Reading a binding site on centromere protein V, one mutation at a time

A lysine stands out on this patch of the target. It sits on a strand that also carries a glutamate, so two opposite charges lie close together on a surface otherwise rich in valine, proline and other uncharged residues. Next to the strands runs a flexible loop with a leucine, an arginine and a methionine. A binder has to satisfy both areas.

The target is centromere protein V from Cocoseae, possibly only one domain of it: MKRGWLYPIKPISSSRFVSNSSLLRMSVETVIHNGGCHCKRVRWQAEAPPSVVGCTCNCSNCSMRGSTHFVVPNDKFKLMEESEQFLTTYTFGTHSAKHIFCKVCGITSFYKQRGNPDGVAIVISCVDPGTLKHYEIKYFDGKGLLKI

The binder is a nanobody, a single antibody domain that reaches its target mainly through three loops, CDR1, CDR2 and CDR3. The starting design is: QVQLVESGGGSVQAGGSLRLSCAASGTGVTIYAMGWFRQAPGKEREGVAALDLVYGRSYYADSVKGRFTVSLDNAKNTVYLQMNSLKPEDTALYYCAAPSKYFYYELRASDFQYWGQGTQVTVSA

Predicted structure:
């Protein structure tokens, strides 16, 4: 029994050179990103991977804001309760687009996109340092989902 | 690198069902999403369905909503496309694909780097 924990040294596994499905990840770890506006009256949490692809949309409103964002599902976003009082919402057109910003410092740190009722756009520059390890920028051209 | 292999295609009469499989293999790669695309003769390739593997969300083209369902068997590294109530216009070569990077809101064909060779689905009237 006492020598039973002294097993033969496993060779450096030749299975480390054999490609198999255990090295392929089909589940992705996420982290909680904290963030908010400049004055910190608006605070939120967003669950997303530490590496994301940011989008810069060429629509007129997104271009005027000059922001790069990534999207999380609604249930992966949590606004701090005390922050709600500091939000101002701007709507236009058919009132389907909602632009949310801090009424004190004017910063949009998150918003709701037109045509995406199930998602929250997170402004990358408003994420607190430490959790977002990497992002790349993709330019959105307005073409539809699942199109080749 | 990643290999994607489709299977489960075949011929079926209208109203029938088929289940396509997409088995993924490779080393040192994380798969963030899987998409199903199809191409009928003389038509452009179109997106059919997608599964987001980060949050578990499913997406469907309007033409297949309510008839097709995507699912994952993580133990087998396999994504399925269950196709019910098949119509002749579903006849196409079906491909599975995976992106090399994750973008939650919108997945376009240009976001998909890894492609399978396709499996034929033929639906007769």
């Amino acid at each position: 029994m006492k020598r039973g924990w002294l097993y033969p040294i496993k060779p450096i596994s030749s299975s480390r050179f054999v490609s198999n499905s255990s090295l392929l990840r089909m589940s992705v770890e996420t982290v909680i990103h904290n963030g908010g506006c400049h004055c910190k009256r608006v605070r939120w949490q967003a669950e997303a991977p530490p590496s994301v692809v940011g989008c810069t949309c060429n629509c007129s409103n997104c271009s005027m804001r000059g922001s790069t964002h990534f999207v999380v599902p609604n249930d992966k976003f949590k606004l701090m309760e005390e922050s709600e009082q500091f939000l101002t919402t701007y709507t236009f057109g058919t009132h389907s687009a909602k632009h949310i910003f801090c009424k004190v410092c004017g910063i949009t740190s998150f918003y709701k996109q037109r045509g995406n009722p199930d998602g929250v756009a997170i402004v990358i520059s408003c994420v607190d340092p430490g959790t977002l390890k990497h992002y790349e920028i993709k330019y959105f051209d307005g073409k539809g989902l699942l199109k080749i | 690198q990643v290999q994607l292999v489709e299977s489960g295609g075949g011929s079926v009469q209208a109203g029938g069902s088929l289940r396509l499989s997409c088995a993924a293999s490779g080393t040192g790669v994380t798969i963030y999403a899987m998409g199903w695309f199809r191409q009928a003769p003389g038509k452009e390739r179109e997106g059919v369905a997608a599964l987001d593997l980060v949050y578990g969300r499913s997406y469907y083209a309007d033409s297949v909503k309510g008839r097709f369902t995507v699912s994952l068997d993580n133990a087998k590294n396999t994504v399925y496309l269950q196709m019910n109530s098949l119509k002749p216009e579903d006849t196409a070569l079906y491909y599975c694909a995976a992106p090399s990077k994750y973008f939650y809101y919108e997945l376009r064909a240009s976001d998909f780097q890894y492609w399978g060779q396709g499996t034929q689905v033929t639906v007769s009237a």

The lysine is Lys138, the glutamate Glu136, and the loop residues Leu24, Arg25 and Met26. Every structure and every outcome below comes from computation; nothing has been measured in the lab.

What happens when a charged CDR3 residue becomes a greasy one, with p.Arg108Ile?

Prediction: the variant is predicted to bind about the same as the starting design, which remains the best design so far. The binder's Arg108 lies close to the target's Lys138, a like charge, while also packing against Phe140. Ile108 packs against Leu146 instead, and the pose shifts. Relief from the repulsion may be offset by the lost Phe140 contact.

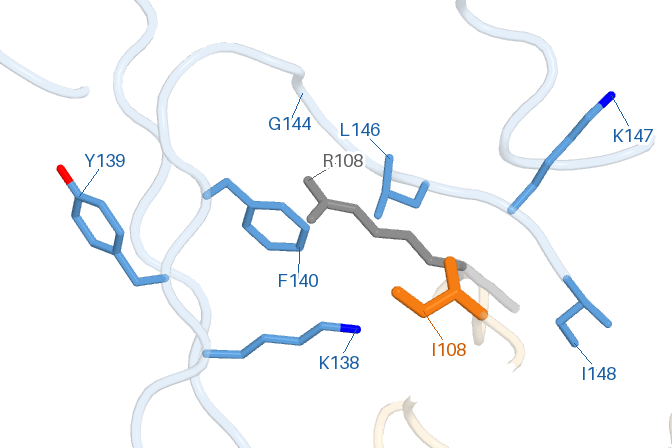
Close-up of p.Arg108Ile, with the old side chain in gray, the new one in orange and target residues including Lys138, Phe140 and Leu146 in blue. Here and below, any dashes link polar atoms that lie close in one sampled model; only those that persist from model to model count as bonds in the text.

Can histidine stand in for two aromatic residues, in a variant combining p.Tyr55His in CDR2 with p.Phe103His, p.Arg108Ile and p.Ala109Met in CDR3?

Prediction: it is predicted to bind far worse, so the best design so far stays. Tyr55 hydrogen-bonds to the backbone of the target's Glu47 and packs on Glu47, Pro73 and Lys76, while Phe103 packs on Val53. Ala109 only grazes Lys147. The model finds no reliable placement for the variant, so its new contacts are unknown. Histidine is more polar than phenylalanine and probably suits Val53 less, but the four mutations can't be separated.

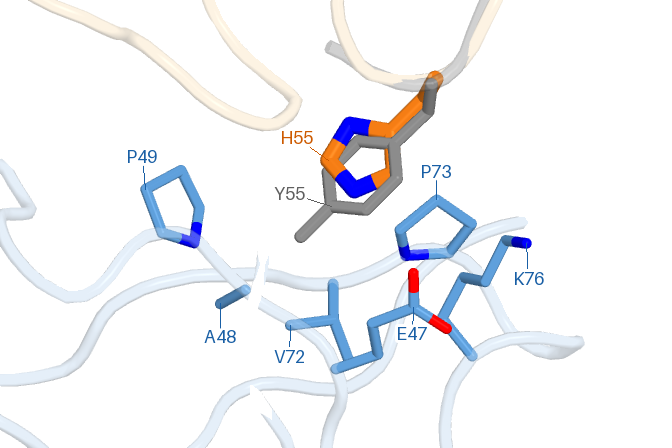
Close-up of p.Tyr55His, laid onto the earlier design's pose, with target residues including Glu47, Pro73 and Lys76.

Does a single methyl group matter in CDR1, as tested by p.Thr30Ser?

Prediction: this variant is predicted to bind about as well as the best design so far, which is kept. Thr30 packs on the target's Arg25; Ser30 makes only faint contact with Arg25 and Val28, and the pose shifts. The two side chains are both small and polar, which may be why so little changes.

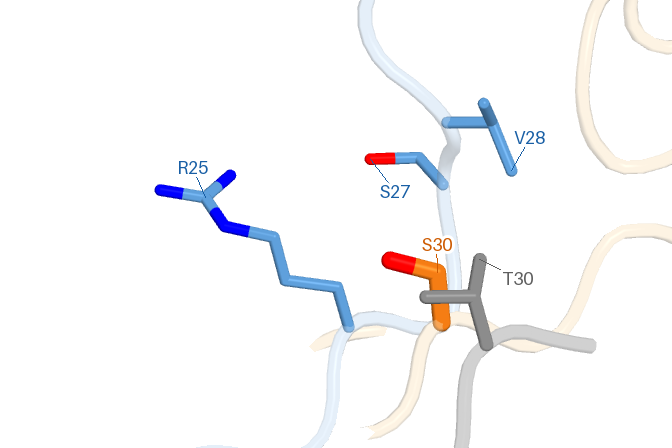
Close-up of p.Thr30Ser, with the target's Arg25, Ser27 and Val28.

What does a larger aromatic do in CDR3, when p.Tyr104Trp is paired with p.Thr27Ala in CDR1?

Prediction: the pair is predicted to bind better and becomes the best design so far. Tyr104 packs on the target's Val71, Val72 and Pro73. Trp104 keeps all three, adds Asn116, Asp118 and Gly119, and hydrogen-bonds to Asn116. Its neighbor Tyr105 trades Asn116 for Cys55 and His69, with a hydrogen bond to His69, while Arg57 loses a salt bridge with Asp75. Tryptophan's greater size plausibly helps, though the mutations came together. Residue 27 has no steady contact before or after.

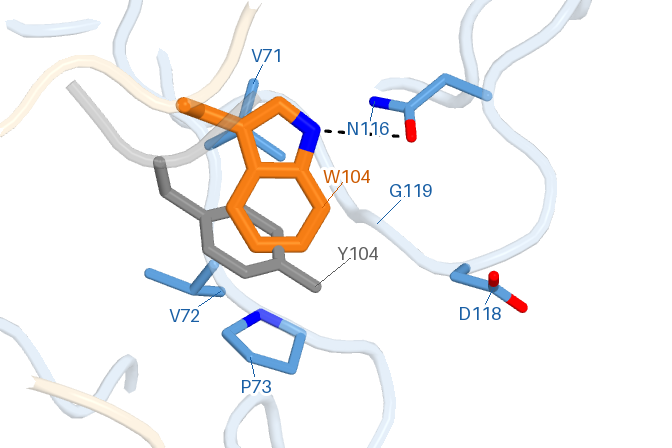
Close-up of p.Tyr104Trp, with target residues including Val71, Pro73, Asn116 and Asp118.

How does the site receive extra positive charge, with p.Tyr55Lys, p.Tyr102Arg and p.Phe103Arg joined by p.Thr30Leu?

Prediction: the variant is predicted to bind far worse, and the best design so far is unchanged. In that design Tyr55 packs on Pro73 and Lys76 and bonds to the backbone of Glu47; Phe103 packs on Val53, Cys55 and Lys138; Thr30 packs on Val28; and Tyr102 only grazes Val53. No dependable pose emerges for the variant. New positive charges near the target's Lys76 and Lys138 probably repel, though p.Thr30Leu may contribute too.

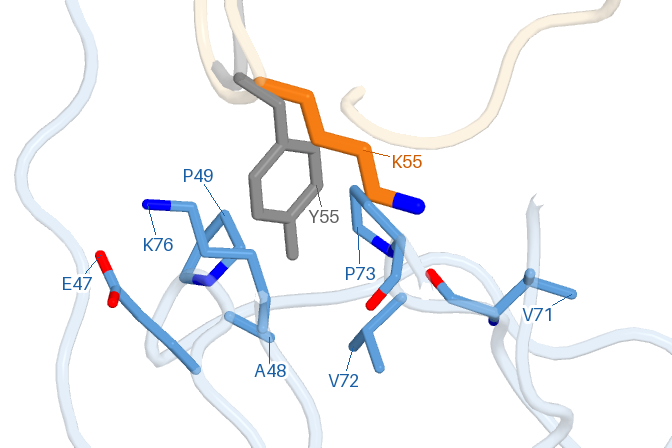
Close-up of p.Tyr55Lys, laid onto the earlier design's pose, with target residues including Glu47, Pro73 and Lys76.

Could tryptophan also serve at position 55, in a variant with p.Val29Leu, p.Leu53Met, p.Tyr55Trp and p.Tyr105Gln?

Prediction: together they are predicted to bind worse, so nothing is carried forward. Trp55 still packs on Pro73 and Lys76 and gains Val72, but loses the hydrogen bond to Glu47's backbone. Gln105 gives up Cys55, His69 and Gln113, including hydrogen bonds to the last two, for packing on Asn116. Trp104 loses Asn116 altogether. Met53 keeps Met26, and residue 29 gains a backbone hydrogen bond with Arg25. The lost hydrogen bonds may outweigh these gains.

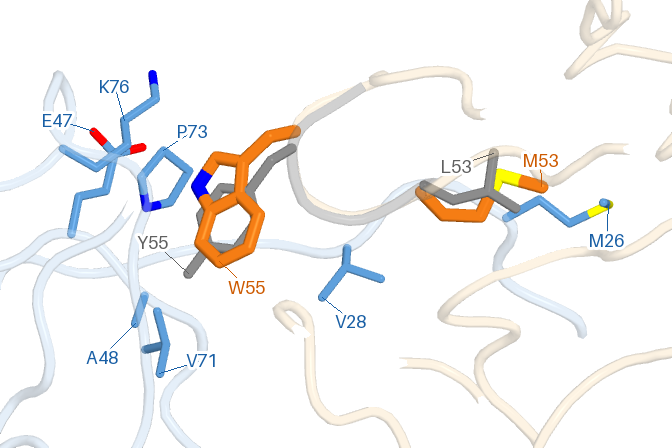
Close-up of p.Tyr55Trp and p.Leu53Met, with target residues including Met26, Glu47, Pro73 and Lys76.

What if position 104 returns to tyrosine, as p.Trp104Tyr, alongside p.Val29Ser, p.Thr30Ser and p.Val54Phe?

Prediction: this variant is predicted to bind far worse, leaving the best design so far in place. Trp104 has its broad contacts from Val71 to Gly119 to lose, Val54 packs on Val28 and Pro49, and Val29 only brushes Leu24 and Arg25. The model gives no trustworthy new pose. Phenylalanine is bulkier than valine and may not fit at position 54, but that is untested alone.

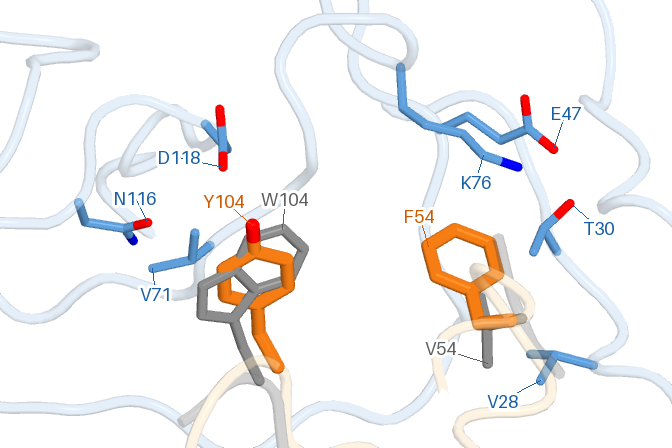
Close-up of p.Trp104Tyr and p.Val54Phe, with target residues including Val28, Val71, Asn116 and Asp118.

Do the tyrosine hydroxyls matter, in a variant carrying p.Tyr32Phe, p.Tyr102Val, p.Phe103Leu and p.Tyr105Phe?

Prediction: it is predicted to bind worse, and the best design so far holds. Phe32 still packs on Val28, and Val102 makes only faint contacts. Leu103 leaves Val53, Cys55 and Lys138 for Phe70. Phe105 moves onto Val72 and Pro73, while Trp104 loses Val71 and Asn116. Without a hydroxyl, Phe105 cannot keep Tyr105's hydrogen bonds to His69 and Gln113, which is one likely cost among several.

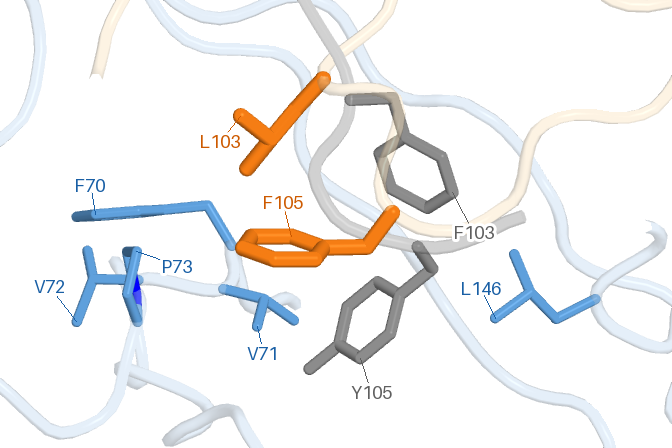
Close-up of p.Tyr105Phe and p.Phe103Leu, with the old binder laid onto the new pose and target residues including Phe70, Val72 and Pro73.

Is there room for a large side chain in CDR1, with p.Ile31Trp, when CDR2 also takes p.Arg57Leu?

Prediction: the double variant is predicted to bind far worse and is not carried forward. Ile31 packs on Leu24 and Met26 and shares a backbone hydrogen bond with Arg25, whereas Arg57 has no steady contact in this design. The variant yields no clear pose. Tryptophan is much larger than isoleucine, so crowding at position 31 is a reasonable suspicion.

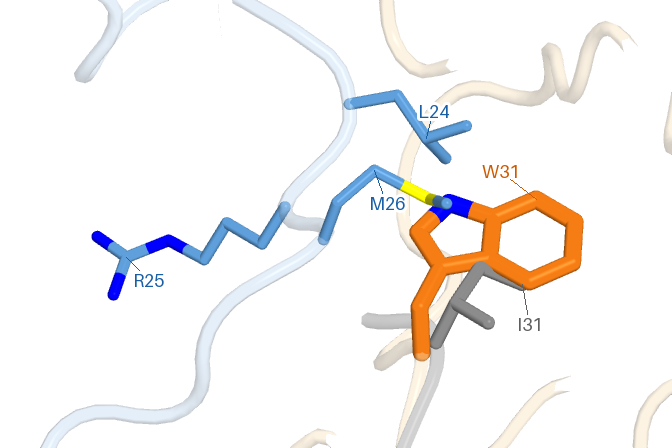
Close-up of p.Ile31Trp, laid onto the earlier design's pose, with the target's Leu24, Arg25 and Met26.

How much bulk can be trimmed, using p.Ile31Ser, p.Trp104Ser, p.Tyr105Ile and p.Glu106Asp?

Prediction: the trimmed variant is predicted to bind worse, so the best design so far stays. Ser31 loses Leu24, Met26 and the backbone bond to Arg25. Ser104 keeps only Val71, packing on it and hydrogen-bonding to its backbone. Ile105 holds Cys55 and Val71 but drops His69 and Gln113, and residue 106 loses a faint touch on Phe140. Serine is probably too small to replace isoleucine or tryptophan here.

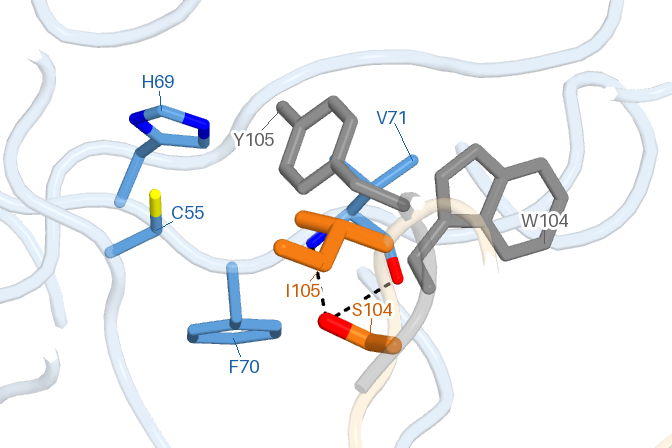
Close-up of p.Tyr105Ile and p.Trp104Ser, with the old binder laid onto the new pose and the target's Cys55, His69, Phe70 and Val71.

Can an aromatic replace a charge at the start of CDR3, with p.Lys101Tyr beside p.Arg108Ile?

Prediction: this variant is predicted to bind worse, and the earlier design is retained. Lys101 packs on Val53 and Glu136 and forms a salt bridge with Glu136. Tyr101 packs on Lys138 instead, and Phe103 loses both Val53 and Lys138. Residue 108 has no steady contact either way. Uncharged tyrosine cannot form the salt bridge, which likely accounts for some of the loss.

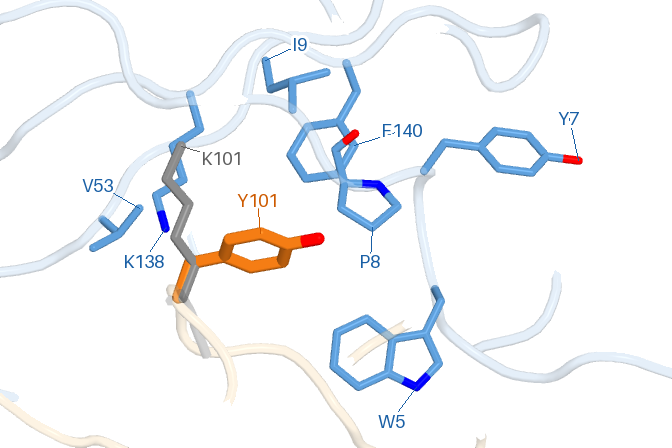
Close-up of p.Lys101Tyr, with the old binder laid onto the new pose and target residues including Val53, Lys138 and Phe140.

What do bigger aromatics do in CDR1, with p.Gly26Tyr and p.Tyr32Trp?

Prediction: the pair is predicted to bind far worse, and the best design so far is untouched. Gly26 merely grazes Leu24, while Tyr26 packs on the target's Met26. Trp32 keeps Val28 and adds Pro49. Yet the binder settles into a different pose, perhaps because tyrosine is so much larger than glycine. Local gains need not make a better whole.

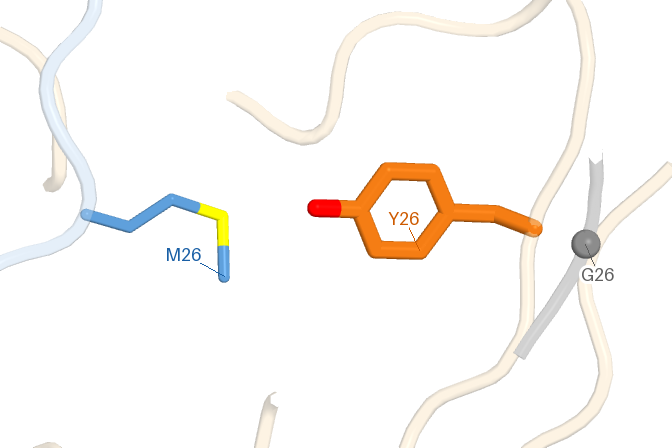
Close-up of p.Gly26Tyr, with the old binder laid onto the new pose and the target's Met26.

Does arginine suit position 55, with p.Tyr55Arg accompanied by p.Val29Gln, p.Arg57Lys and p.Glu106Trp?

Prediction: the variant is predicted to bind far worse and is dropped. Tyr55 again has its Glu47 backbone bond and its packing on Pro73 and Lys76 at stake; the other three residues have faint contacts or none. No convincing pose is found. Arg55 would put a positive charge near Lys76, a plausible source of repulsion, but the blame can't be assigned.

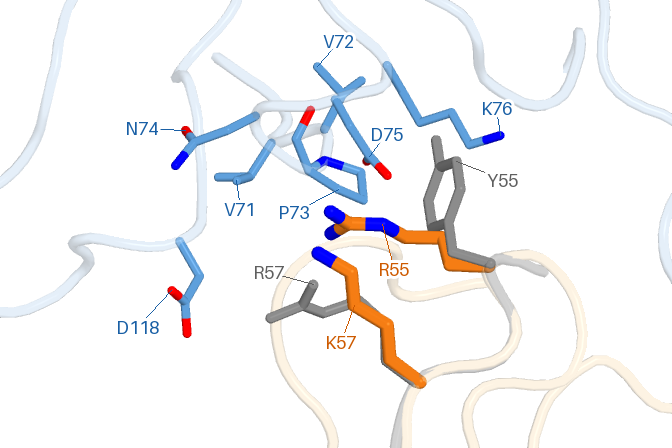
Close-up of p.Tyr55Arg and p.Arg57Lys, laid onto the earlier design's pose, with target residues including Pro73, Asp75 and Lys76.

What comes of a slightly larger CDR1 side chain, p.Val29Ile, with p.Pro99Arg, p.Arg108Ile and p.Ala109Glu in CDR3?

Prediction: this variant is predicted to bind better and is the new best design so far. Val29 barely reaches Leu24 and Arg25; Ile29 shares a backbone hydrogen bond with Arg25. The three CDR3 positions have no steady contact before or after. Elsewhere, Tyr32 and Tyr102 gain packing on Pro49 and Arg57 regains its salt bridge with Asp75, while Tyr105 lets go of Cys55 and His69. The firmer CDR1 contact may help, but no single mutation can claim the gain.

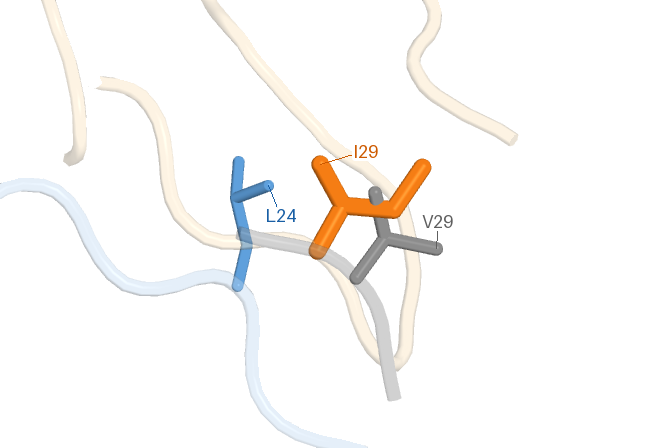
Close-up of p.Val29Ile, with the target's Leu24.

Can several contacts be pared back at once, with p.Gly26Phe, p.Ile29Ala, p.Tyr55Gln and p.Asp111Ser?

Prediction: the result is predicted to bind far worse, so the best design so far remains. Asp111 forms a salt bridge with the target's Lys138, Tyr55 holds Glu47, Pro73 and Lys76, and Ile29 bonds through its backbone to Arg25. The variant has no reliable pose. Uncharged serine cannot keep the salt bridge, a likely part of the loss.

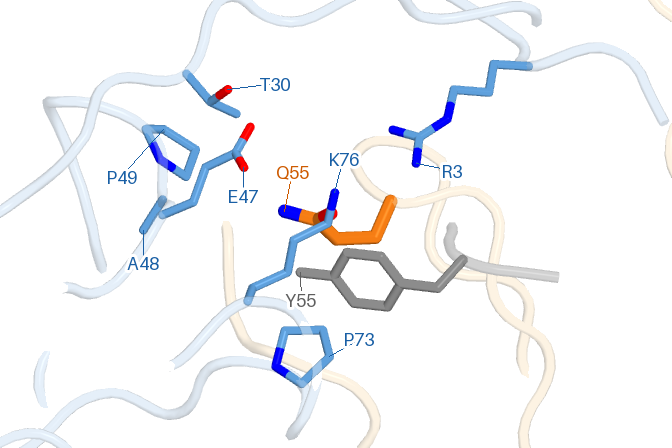
Close-up of p.Tyr55Gln, with target residues including Glu47, Pro49, Pro73 and Lys76.

What follows from replacing a CDR3 acid with a greasy residue, p.Glu106Leu, alone?

Prediction: the variant is predicted to bind better and takes over as the best design so far. Residue 106 has no steady target contact before or after. Tyr105 gains packing and a hydrogen bond with Asn116, while Arg57 loses Pro73 and its salt bridge with Asp75. These contacts don't clearly explain the improvement.

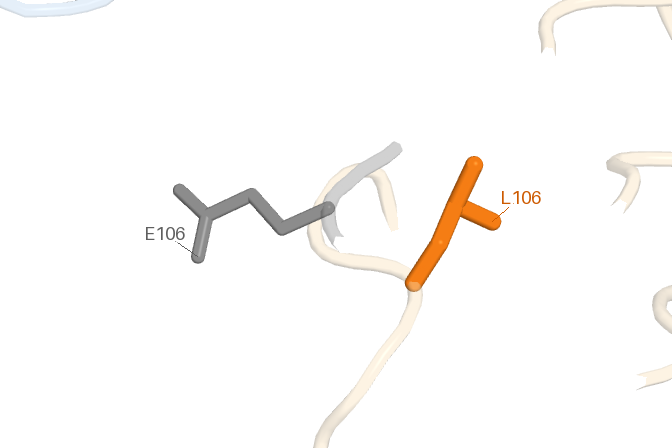
Close-up of p.Glu106Leu, with no target residue close enough to be drawn.

That last variant is the best overall, and is predicted to bind far better than the starting design. It carries p.Thr27Ala, p.Val29Ile, p.Pro99Arg, p.Tyr104Trp, p.Glu106Leu, p.Arg108Ile and p.Ala109Glu: QVQLVESGGGSVQAGGSLRLSCAASGAGITIYAMGWFRQAPGKEREGVAALDLVYGRSYYADSVKGRFTVSLDNAKNTVYLQMNSLKPEDTALYYCAARSKYFWYLLIESDFQYWGQGTQVTVSA

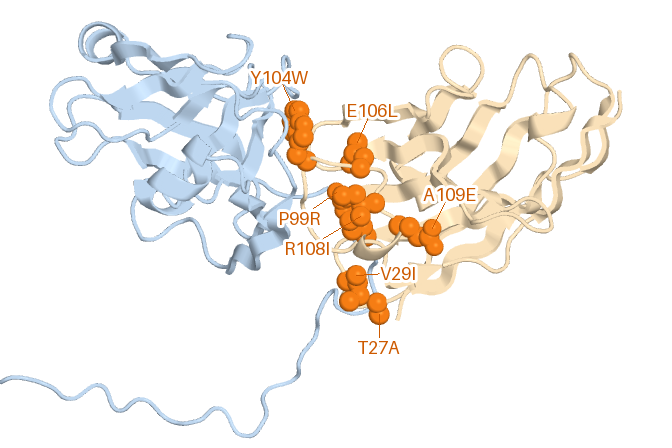
The whole final complex, with the target in pale blue, the binder in pale orange and the side chains that differ from the start as orange spheres.

What does this target want from a binder? The predictions favor a greasy, modestly sized CDR1 against the loop around Leu24 and Met26: isoleucine at 31, where tryptophan and serine both appear in losing variants, and isoleucine at 29. Glycine at 26 looks worth keeping, since both bulky replacements come with large predicted losses. Position 30 tolerates serine.

In CDR2, tyrosine at 55 combines a hydrogen bond to Glu47's backbone with packing on Pro73 and Lys76. Histidine, lysine, tryptophan, arginine and glutamine all accompany predicted losses, though always with other mutations. Valine at 54 suits Val28 and Pro49.

In CDR3, the charges should match: lysine at 101 for Glu136, aspartate at 111 for Lys138. Phenylalanine at 103 serves Val53 and Cys55, tryptophan at 104 spans Val71 to Gly119, and tyrosine at 105 can pack and hydrogen-bond. Leucine at 106 helps for reasons the contacts leave open, and isoleucine at 108 is tolerated. Best avoided are added positive charge near Lys76 or Lys138, and small or polar stand-ins for the aromatics. Since most mutations were tested in groups, these are leads to test singly.